Shaping a minibinder against a DUF3168 protein

A tryptophan on a loop is the landmark of this binding site, which also takes in strands bearing leucines and small polar side chains, and loops carrying charges. The target is a DUF3168 domain-containing protein from Rhizobiaceae, and its partner is a 65-residue minibinder. All structures and effects described here come from computation, not from experiment.

Target sequence: MATATDALILAALLDHLAALQFQPPLPVAQPGIAFPPAGQEKPDNYLAVSFLPNRPRQVTLGDDPQQKLGLLQVSVYWKAGGGLIKPLDAAGLVIDHFNNKTLFASGVKITISGEPWAAGPIQEDDRVQIPVTIPYTAFEPET

Starting binder: PSFPERFYALLSPEERRFYERFRDNYDDIFRYLHEQGPDFLGPDSPYFTIELFRDFLRQFLDHAR

Computed backbone of the complex, before any changes:
Amino acid sequence: MATATDALILAALLDHLAALQFQPPLPVAQPGIAFPPAGQEKPDNYLAVSFLPNRPRQVTLGDDPQQKLGLLQVSVYWKAGGGLIKPLDAAGLVIDHFNNKTLFASGVKITISGEPWAAGPIQEDDRVQIPVTIPYTAFEPET
Amino acid sequence: PSFPERFYALLSPEERRFYERFRDNYDDIFRYLHEQGPDFLGPDSPYFTIELFRDFLRQFLDHAR
């Protein structure tokens, strides 16, 4: 089932991101989860995750379920006014943390299939954003 | 029309304003996917639909608010 595999991929990528320790710690806005949590103010600095999985063709006939190319994007949001060094350092840490990695989740192999790269910096209202794009290739377990 | 042109055409005015602010990011992503092979962003691509990219943009928009 393509949806179940994408859930395993996202969970593995998020777990890997969570292992990256920032000082001070950075909150992470996950796809589909309210951020900030209800009743809280948005933090000054945070990471935001966007997920672009490949969608399988209609799998009824002739589709190859082993072709799971996709992207994870981890955007560094940093409060404006303190310069770019700290947010660029944070983006670099994300790049280095994912570069050349292979992850496994319940038999799904996930390879970071290209060197992650940063875009921006992009100025928003009161923050700068540095999106880091992390391409992956995943293979479903043989059945 | 090209995949980026078809993508832009489906966006709401709010989504278009957001996309335009981050155009270089999306252009880099489109270029990367196009370089992976003719099947990935072609008009008949089975891999990346316009709806997937719209959902991807909406994740950005939700987090940027």

The binder meets the target with its second helix, its third helix and the loop between them. Each variant is compared with the reference, meaning the best design so far, beginning with the starting binder.

Does Phe56Trp with Ala64Lys improve binding over the reference? No, predicted binding declines. On the third helix, Phe56 rests against the target's Ser50, Phe51, Leu52 and Gln73, while Ala64 only grazes Lys42 and Tyr77. The variant cannot be placed reliably, and neither substitution can be blamed alone.

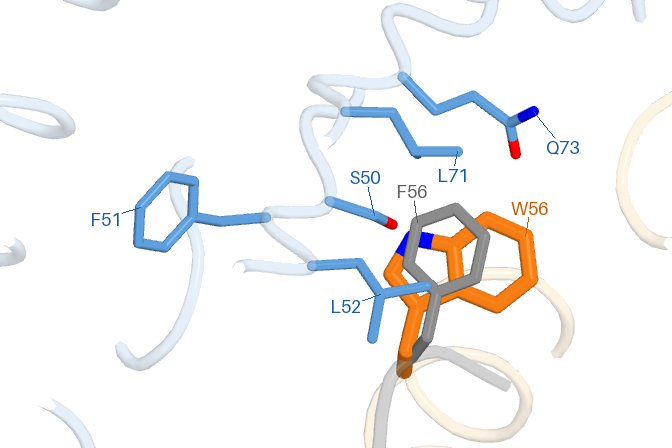
Phe56Trp near target Ser50, Phe51, Leu52 and Gln73, with the old side chain gray, the new one orange and target residues blue. Only one of the repeated predictions is pictured each time, with dashes for its possible hydrogen bonds; the description keeps to bonds found in a majority of the models.

Does Leu52Tyr gain or lose affinity? Neither; predicted affinity is conserved. The binder's Leu52, on the third helix, touches target Arg55, whereas tyrosine lies against target Leu52 and Pro53 and hydrogen bonds to their backbones. The binder's Tyr47 loses its backbone bond to Arg55 as nearby contacts reshuffle, so gains and losses may cancel. Leucine stays.

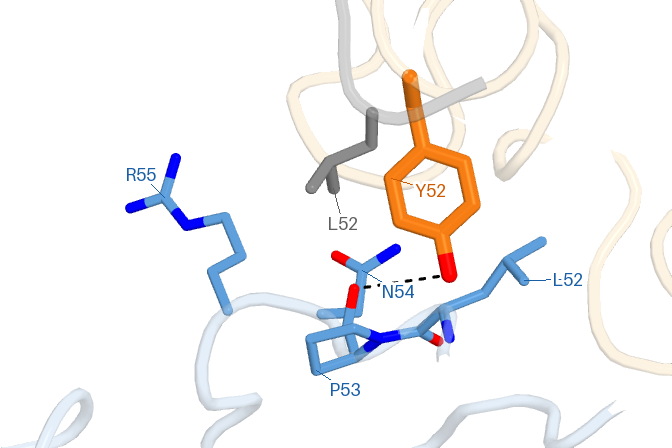
Leu52Tyr beside target Leu52, Pro53 and Arg55.

If Arg21Tyr and Phe53Tyr were made, would binding suffer? Yes, it is predicted to suffer. Arg21, on the second helix, lies against target Glu124, and Phe53, on the third, against target Leu52. Removing a positive charge near an acid or adding a hydroxyl near a leucine could each be costly, but there is no dependable structure to check.

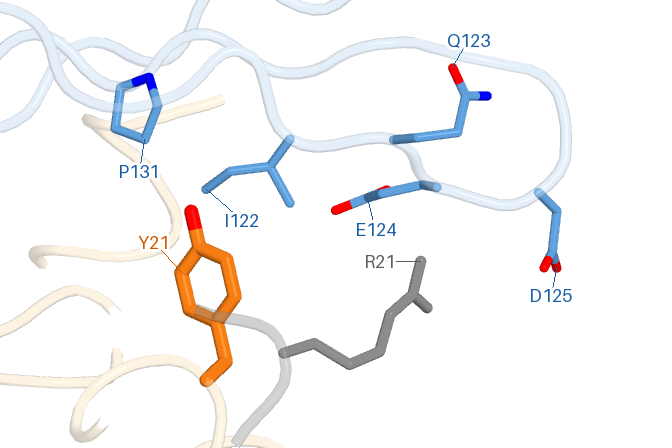
Arg21Tyr laid onto the earlier design's pose, near target Ile122, Gln123 and Glu124.

Does His63Asp tend to improve or spoil binding? It tends to spoil it, by prediction. His63, late in the third helix, nestles against target Ala29 and Ala48 and hydrogen bonds to the backbone of Gln30. The variant's placement is uncertain, though a short, charged side chain plausibly makes a poor neighbor for alanines.

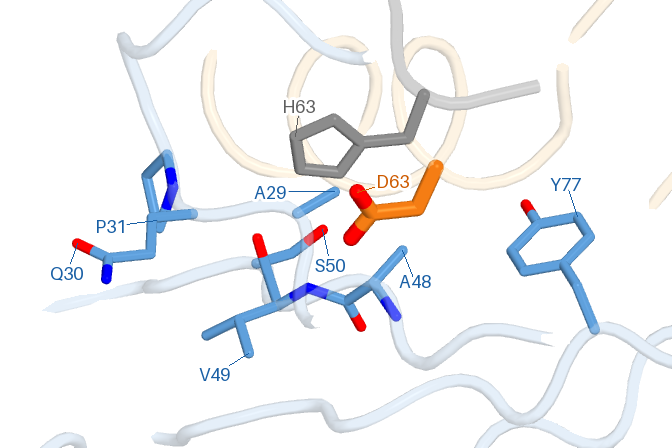
His63Asp overlaid on the earlier pose, among target Ala29, Gln30 and Ala48.

Up, down or flat: how does His63Glu affect predicted binding? Down. Glutamate reaches farther than aspartate, yet it too yields no trustworthy arrangement. Taken together, the two acids suggest that the trouble is the negative charge or the missing ring, more than length.

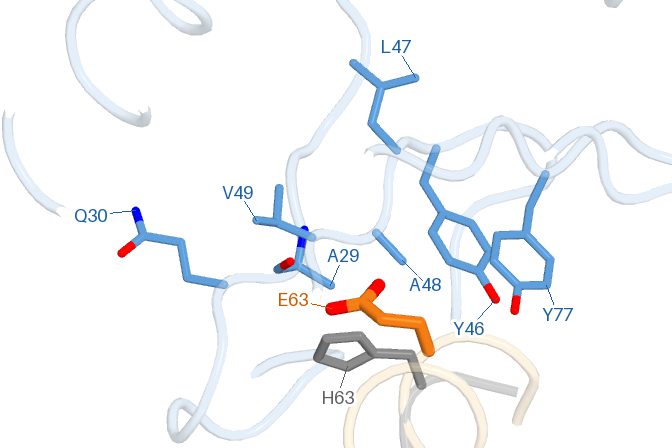
His63Glu overlaid on the earlier pose, near target Ala29, Gln30, Tyr46 and Ala48.

Compared with the reference, does Phe22Arg improve binding? Yes, predicted binding improves. Phe22, on the second helix, leans on target Ile122 and Gln129. Arginine keeps those contacts while adding a salt bridge to Glu124 and a hydrogen bond to Gln129. Its long stem and charged tip appear to suit this partly greasy, partly polar patch. This variant becomes the reference.

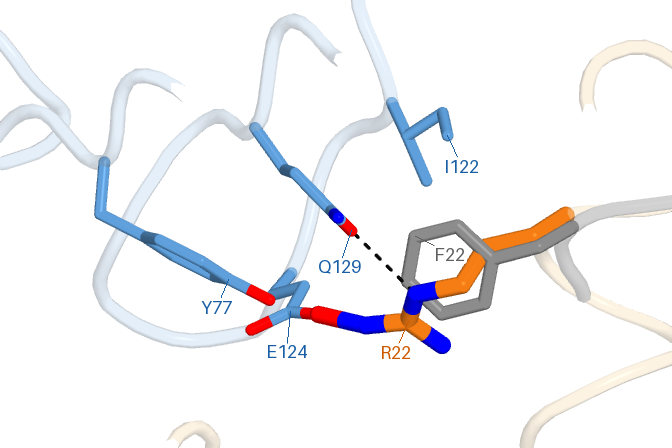
Phe22Arg with target Ile122, Glu124 and Gln129.

Does Tyr32Asp gain or lose affinity? It loses a great deal of predicted affinity. Tyr32, on the second helix, sits against the target's Leu71, Pro135 and Trp117, the landmark tryptophan. No reliable complex emerges for the variant, but a small acid would probably cover this hydrophobic surface poorly and be costly to strip of water.

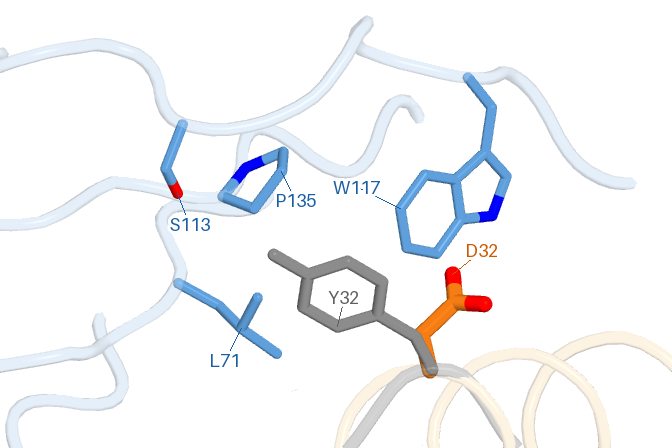
Tyr32Asp laid onto the earlier pose, by target Leu71, Trp117 and Pro135.

If Asp28Gln and Phe40Leu were made, would binding suffer? No, it is predicted to improve greatly. On the second helix, Asp28 simply touches target Trp117, while glutamine also hydrogen bonds to it. In the binder's loop, Phe40 contacts target Arg57 and Leu69, whereas leucine only brushes Leu69. The new bond is an appealing explanation, but the credit cannot be divided. Both substitutions carry forward.

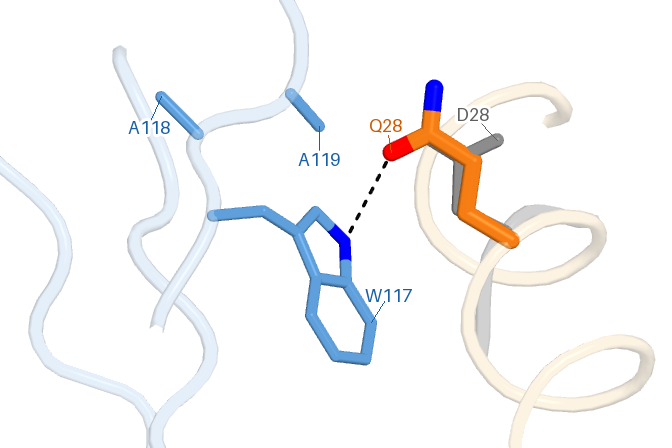
Asp28Gln next to target Trp117, Ala118 and Ala119.

Does Phe60Asn tend to improve or spoil binding? It tends to improve it in the model. Phe60, on the third helix, presses against target Ser75, Tyr77 and Pro131. Asparagine trades that packing for hydrogen bonds to Tyr77 and Gln129, suggesting that these polar groups are better served by a partner that can bond with them. Asn60 joins the reference.

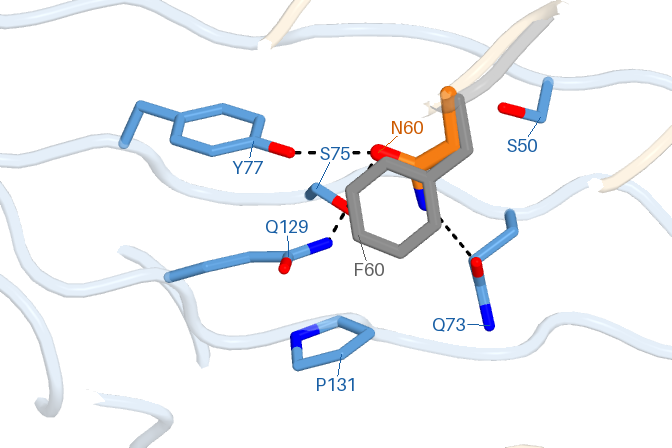
Phe60Asn among target Ser75, Tyr77, Gln129 and Pro131.

Up, down or flat: what does Leu40Asp do to computed binding? Down. In the current reference, the loop's Leu40 rests on target Arg57, and aspartate forms a salt bridge there instead. The binder's Asp39 already pairs with that arginine, so another acid may add little while crowding like charges and giving up nonpolar contact.

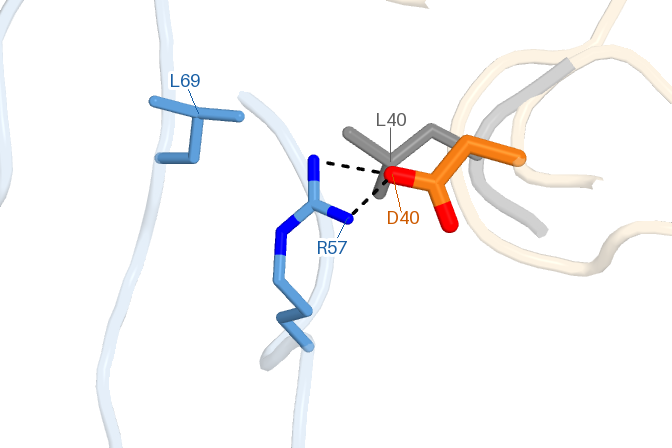
Leu40Asp with target Arg57 and Leu69.

Does the Phe56Asn version bind better than the reference? No, modelled binding declines. Asparagine still touches target Leu52 and hydrogen bonds to Gln73, but no longer covers Ser50 and Phe51. The binder's Asn25 also loses its own bond to Gln73. Phenylalanine seems a good size for this stretch of strand, since the earlier variant containing the larger tryptophan also falls behind.

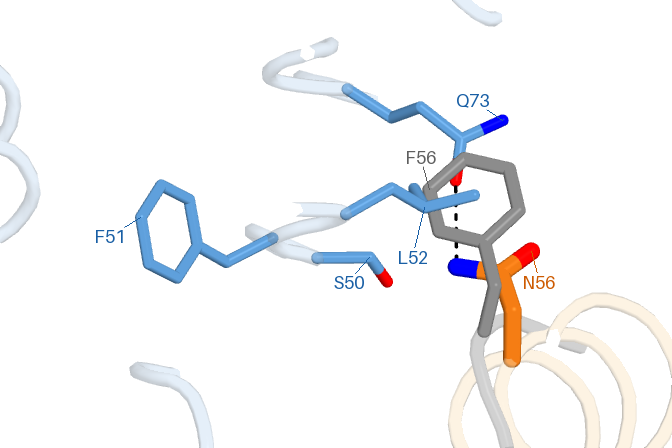
Phe56Asn against target Ser50, Phe51, Leu52 and Gln73.

Is affinity gained or lost with Leu33Glu? It is predicted to be lost. Leu33, on the second helix, hardly reaches target Leu69. Glutamate finds a hydrogen bond to target Asn54, but the binder's Phe48 loses contact with target Leu52. A charge here may unsettle the neighboring hydrophobic packing.

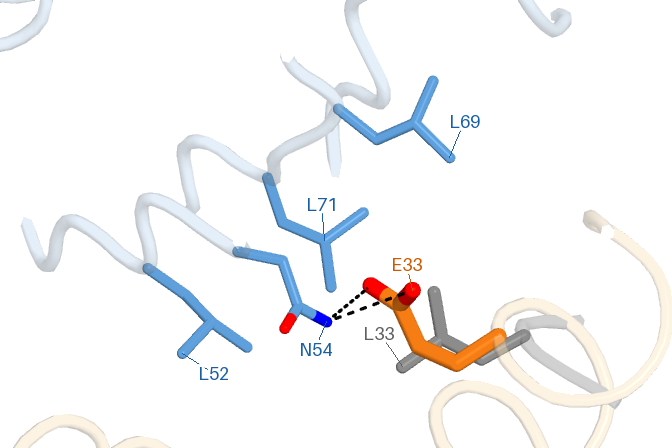
Leu33Glu near target Leu52, Asn54 and Leu69.

Would binding suffer with Leu52Arg? No, it is expected to hold steady. The binder's Leu52 now just skims target Leu52 and Asn54, and arginine hydrogen bonds to the backbone of Pro53. As with tyrosine, reaching the backbone brings no clear benefit, so this position looks tolerant. The reference is unchanged.

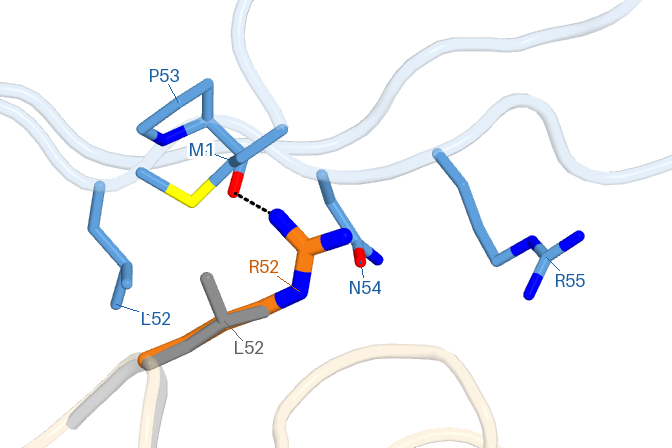
Leu52Arg beside target Leu52, Pro53 and Asn54.

Do Arg22Asn and Tyr32Phe together improve or spoil binding? They tend to spoil predicted binding. Asn22 still touches target Ile122 but lacks arginine's salt bridge to Glu124 and hydrogen bond to Gln129. Phe32 keeps tyrosine's contacts with target Leu71, Trp117 and Pro135. The visible losses center on position 22, although the missing hydroxyl at 32 cannot be cleared.

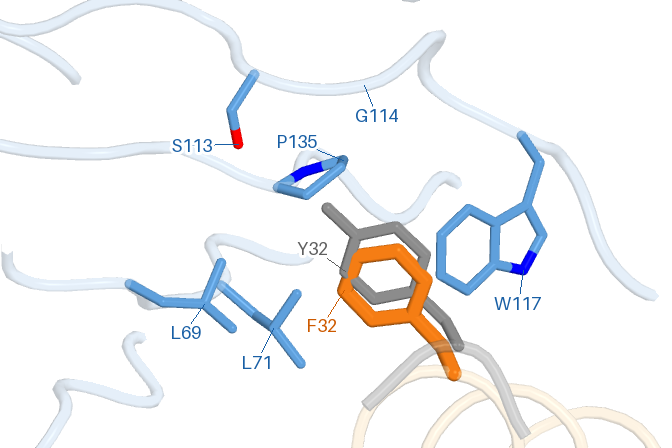
Tyr32Phe by target Leu71, Trp117 and Pro135.

Up, down or flat: where does Ile29Trp send predicted binding? Sharply down. Ile29, on the second helix, sits on target Leu71. Tryptophan instead meets Trp117 and hydrogen bonds to Thr133, and the binder shifts. Its Arg21 loses bonds to target Gln123 and Glu124, and its Arg22 loses the bond to Gln129. The bulky ring probably cannot fit without displacing the helix.

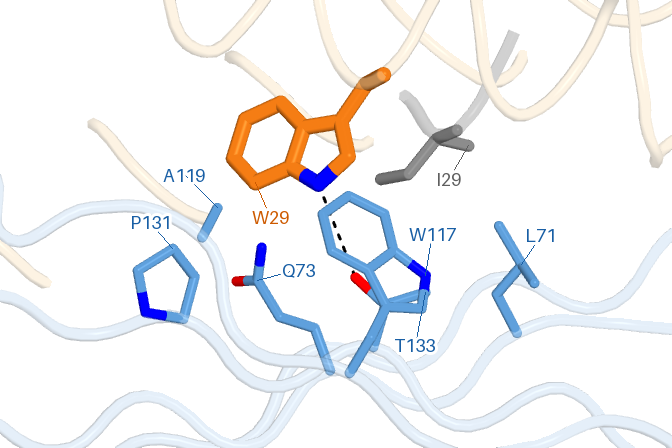
Ile29Trp among target Leu71, Trp117 and Thr133.

Does pairing Arg22Asn with Asn60Gln improve on the reference? No, predicted binding is on a par. This time Asn22 hydrogen bonds to target Glu124 and Gln129, while Gln60 leaves Tyr77 and Gln129 to touch Ser50 and bond with Gln73. Alternative polar contacts may compensate, so the salt bridge from position 22 looks dispensable in this combination. Neither substitution is kept.

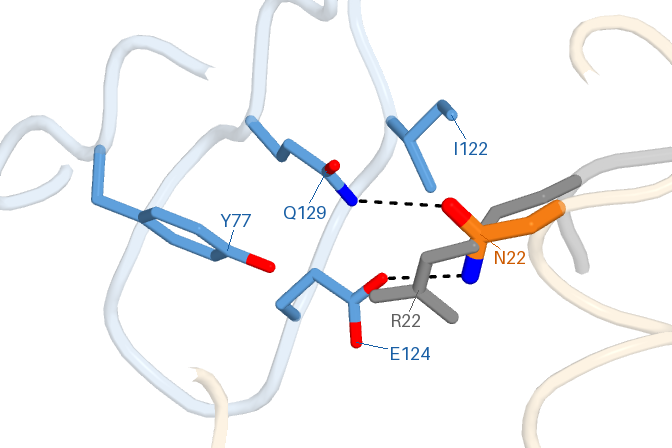
Arg22Asn with target Ile122, Glu124 and Gln129.

Does Gln28Phe gain or lose affinity? It loses computed affinity. Phenylalanine still lies against target Trp117 but cannot make glutamine's hydrogen bond. Along the same helix, Asn25 loses contact with target Pro131, and Tyr32 with target Leu71. A rigid ring here may disturb how its neighbors settle.

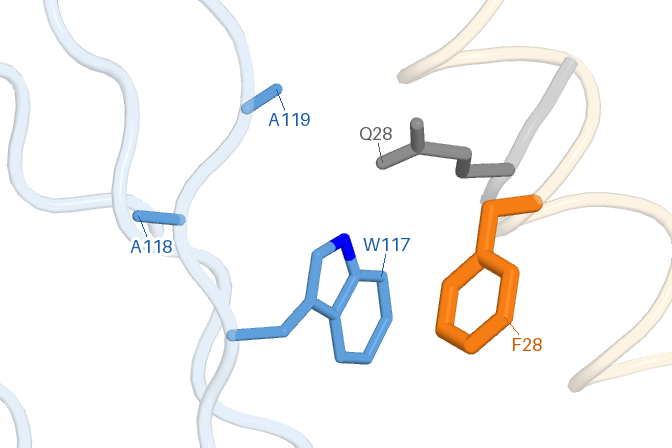
Gln28Phe next to target Trp117, Ala118 and Ala119.

If Pro46Trp and Gln59Trp were made, would binding suffer? Yes, it is predicted to suffer badly. Loop position 46 makes only glancing contact with either side chain. On the third helix, Gln59 touches target Ser50 and hydrogen bonds to the backbone of Phe51, whereas tryptophan lies on Pro31 and Phe51 without that bond. Added bulk or the loss of a loop-shaping proline may matter, but the contacts do not explain so large a drop.

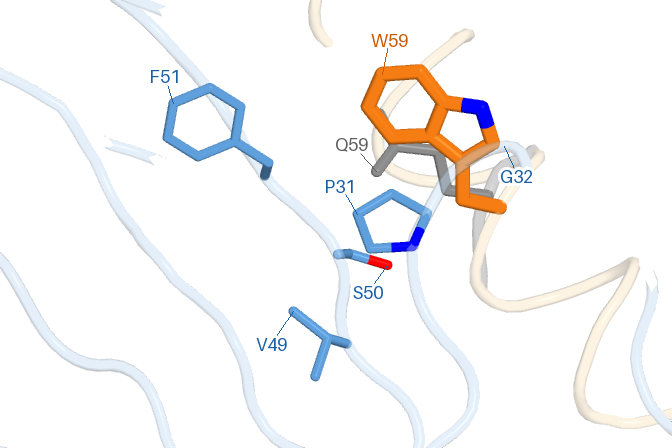
Gln59Trp near target Pro31, Ser50 and Phe51.

Do Gln28Met and Gln59Val tend to improve or spoil binding? They seem to do neither in the prediction. Met28 lies against target Trp117 and Ala119, and Val59 against target Pro31. Both glutamines' hydrogen bonds disappear, as do those from the binder's Asn60 to Tyr77 and Gln129, though it finds target Ser50 instead. Modest nonpolar packing may make up the difference. The reference stands.

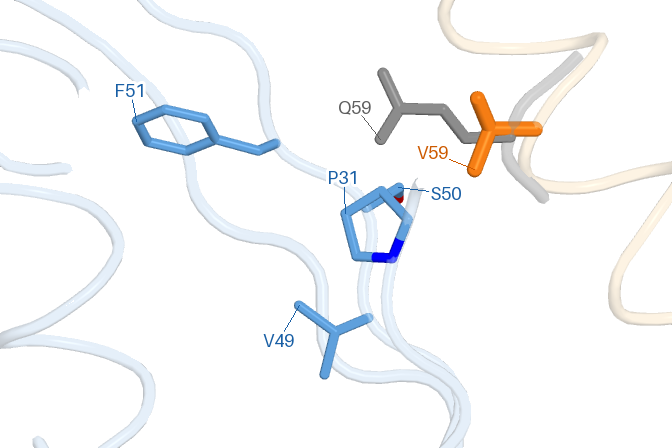
Gln59Val near target Pro31, Ser50 and Phe51.

The best design overall carries Phe22Arg, Asp28Gln, Phe40Leu and Phe60Asn. It is predicted to bind far better than the starting binder, and its interface is modelled with confidence.

Final binder: PSFPERFYALLSPEERRFYERRRDNYDQIFRYLHEQGPDLLGPDSPYFTIELFRDFLRQNLDHAR

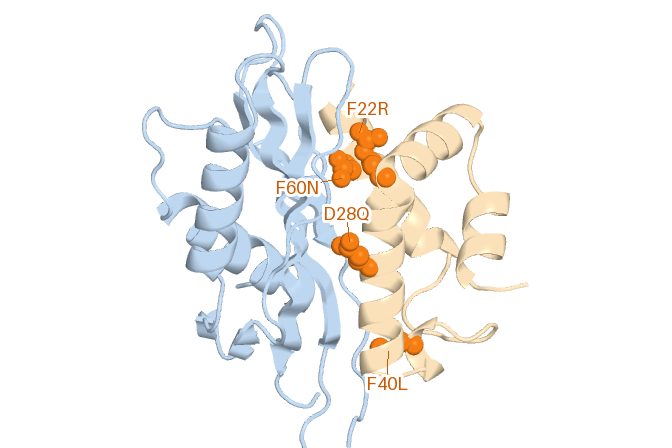
The final complex, with the target pale blue, the binder pale orange and side chains that differ from the start as orange spheres.

What the predictions favor is hydrophobic packing supported by well-placed polar side chains. On the binder's second helix, that means an aromatic ring at 32 against target Leu71, Trp117 and Pro135, and a compact isoleucine at 29. Position 28 seems to prefer a flexible, neutral side chain beside Trp117, either glutamine or perhaps methionine. Position 22 does best when it bonds to target Glu124 and Gln129, as arginine does, with Arg21 alongside.

In the binder's loop, leucine is favored over aspartate at 40, and Phe48 covers target Leu52 and Leu69. On the third helix, the predictions favor Phe56 across target Ser50 to Leu52, an amide at 60 and histidine at 63, while binder position 52 allows variety. They argue against acids at 32, 33, 40 and 63, against bulky rings at 28 and 29, and against tryptophans at 46 and 59 together. On this target, a new hydrogen bond or salt bridge has to be weighed against the packing it displaces.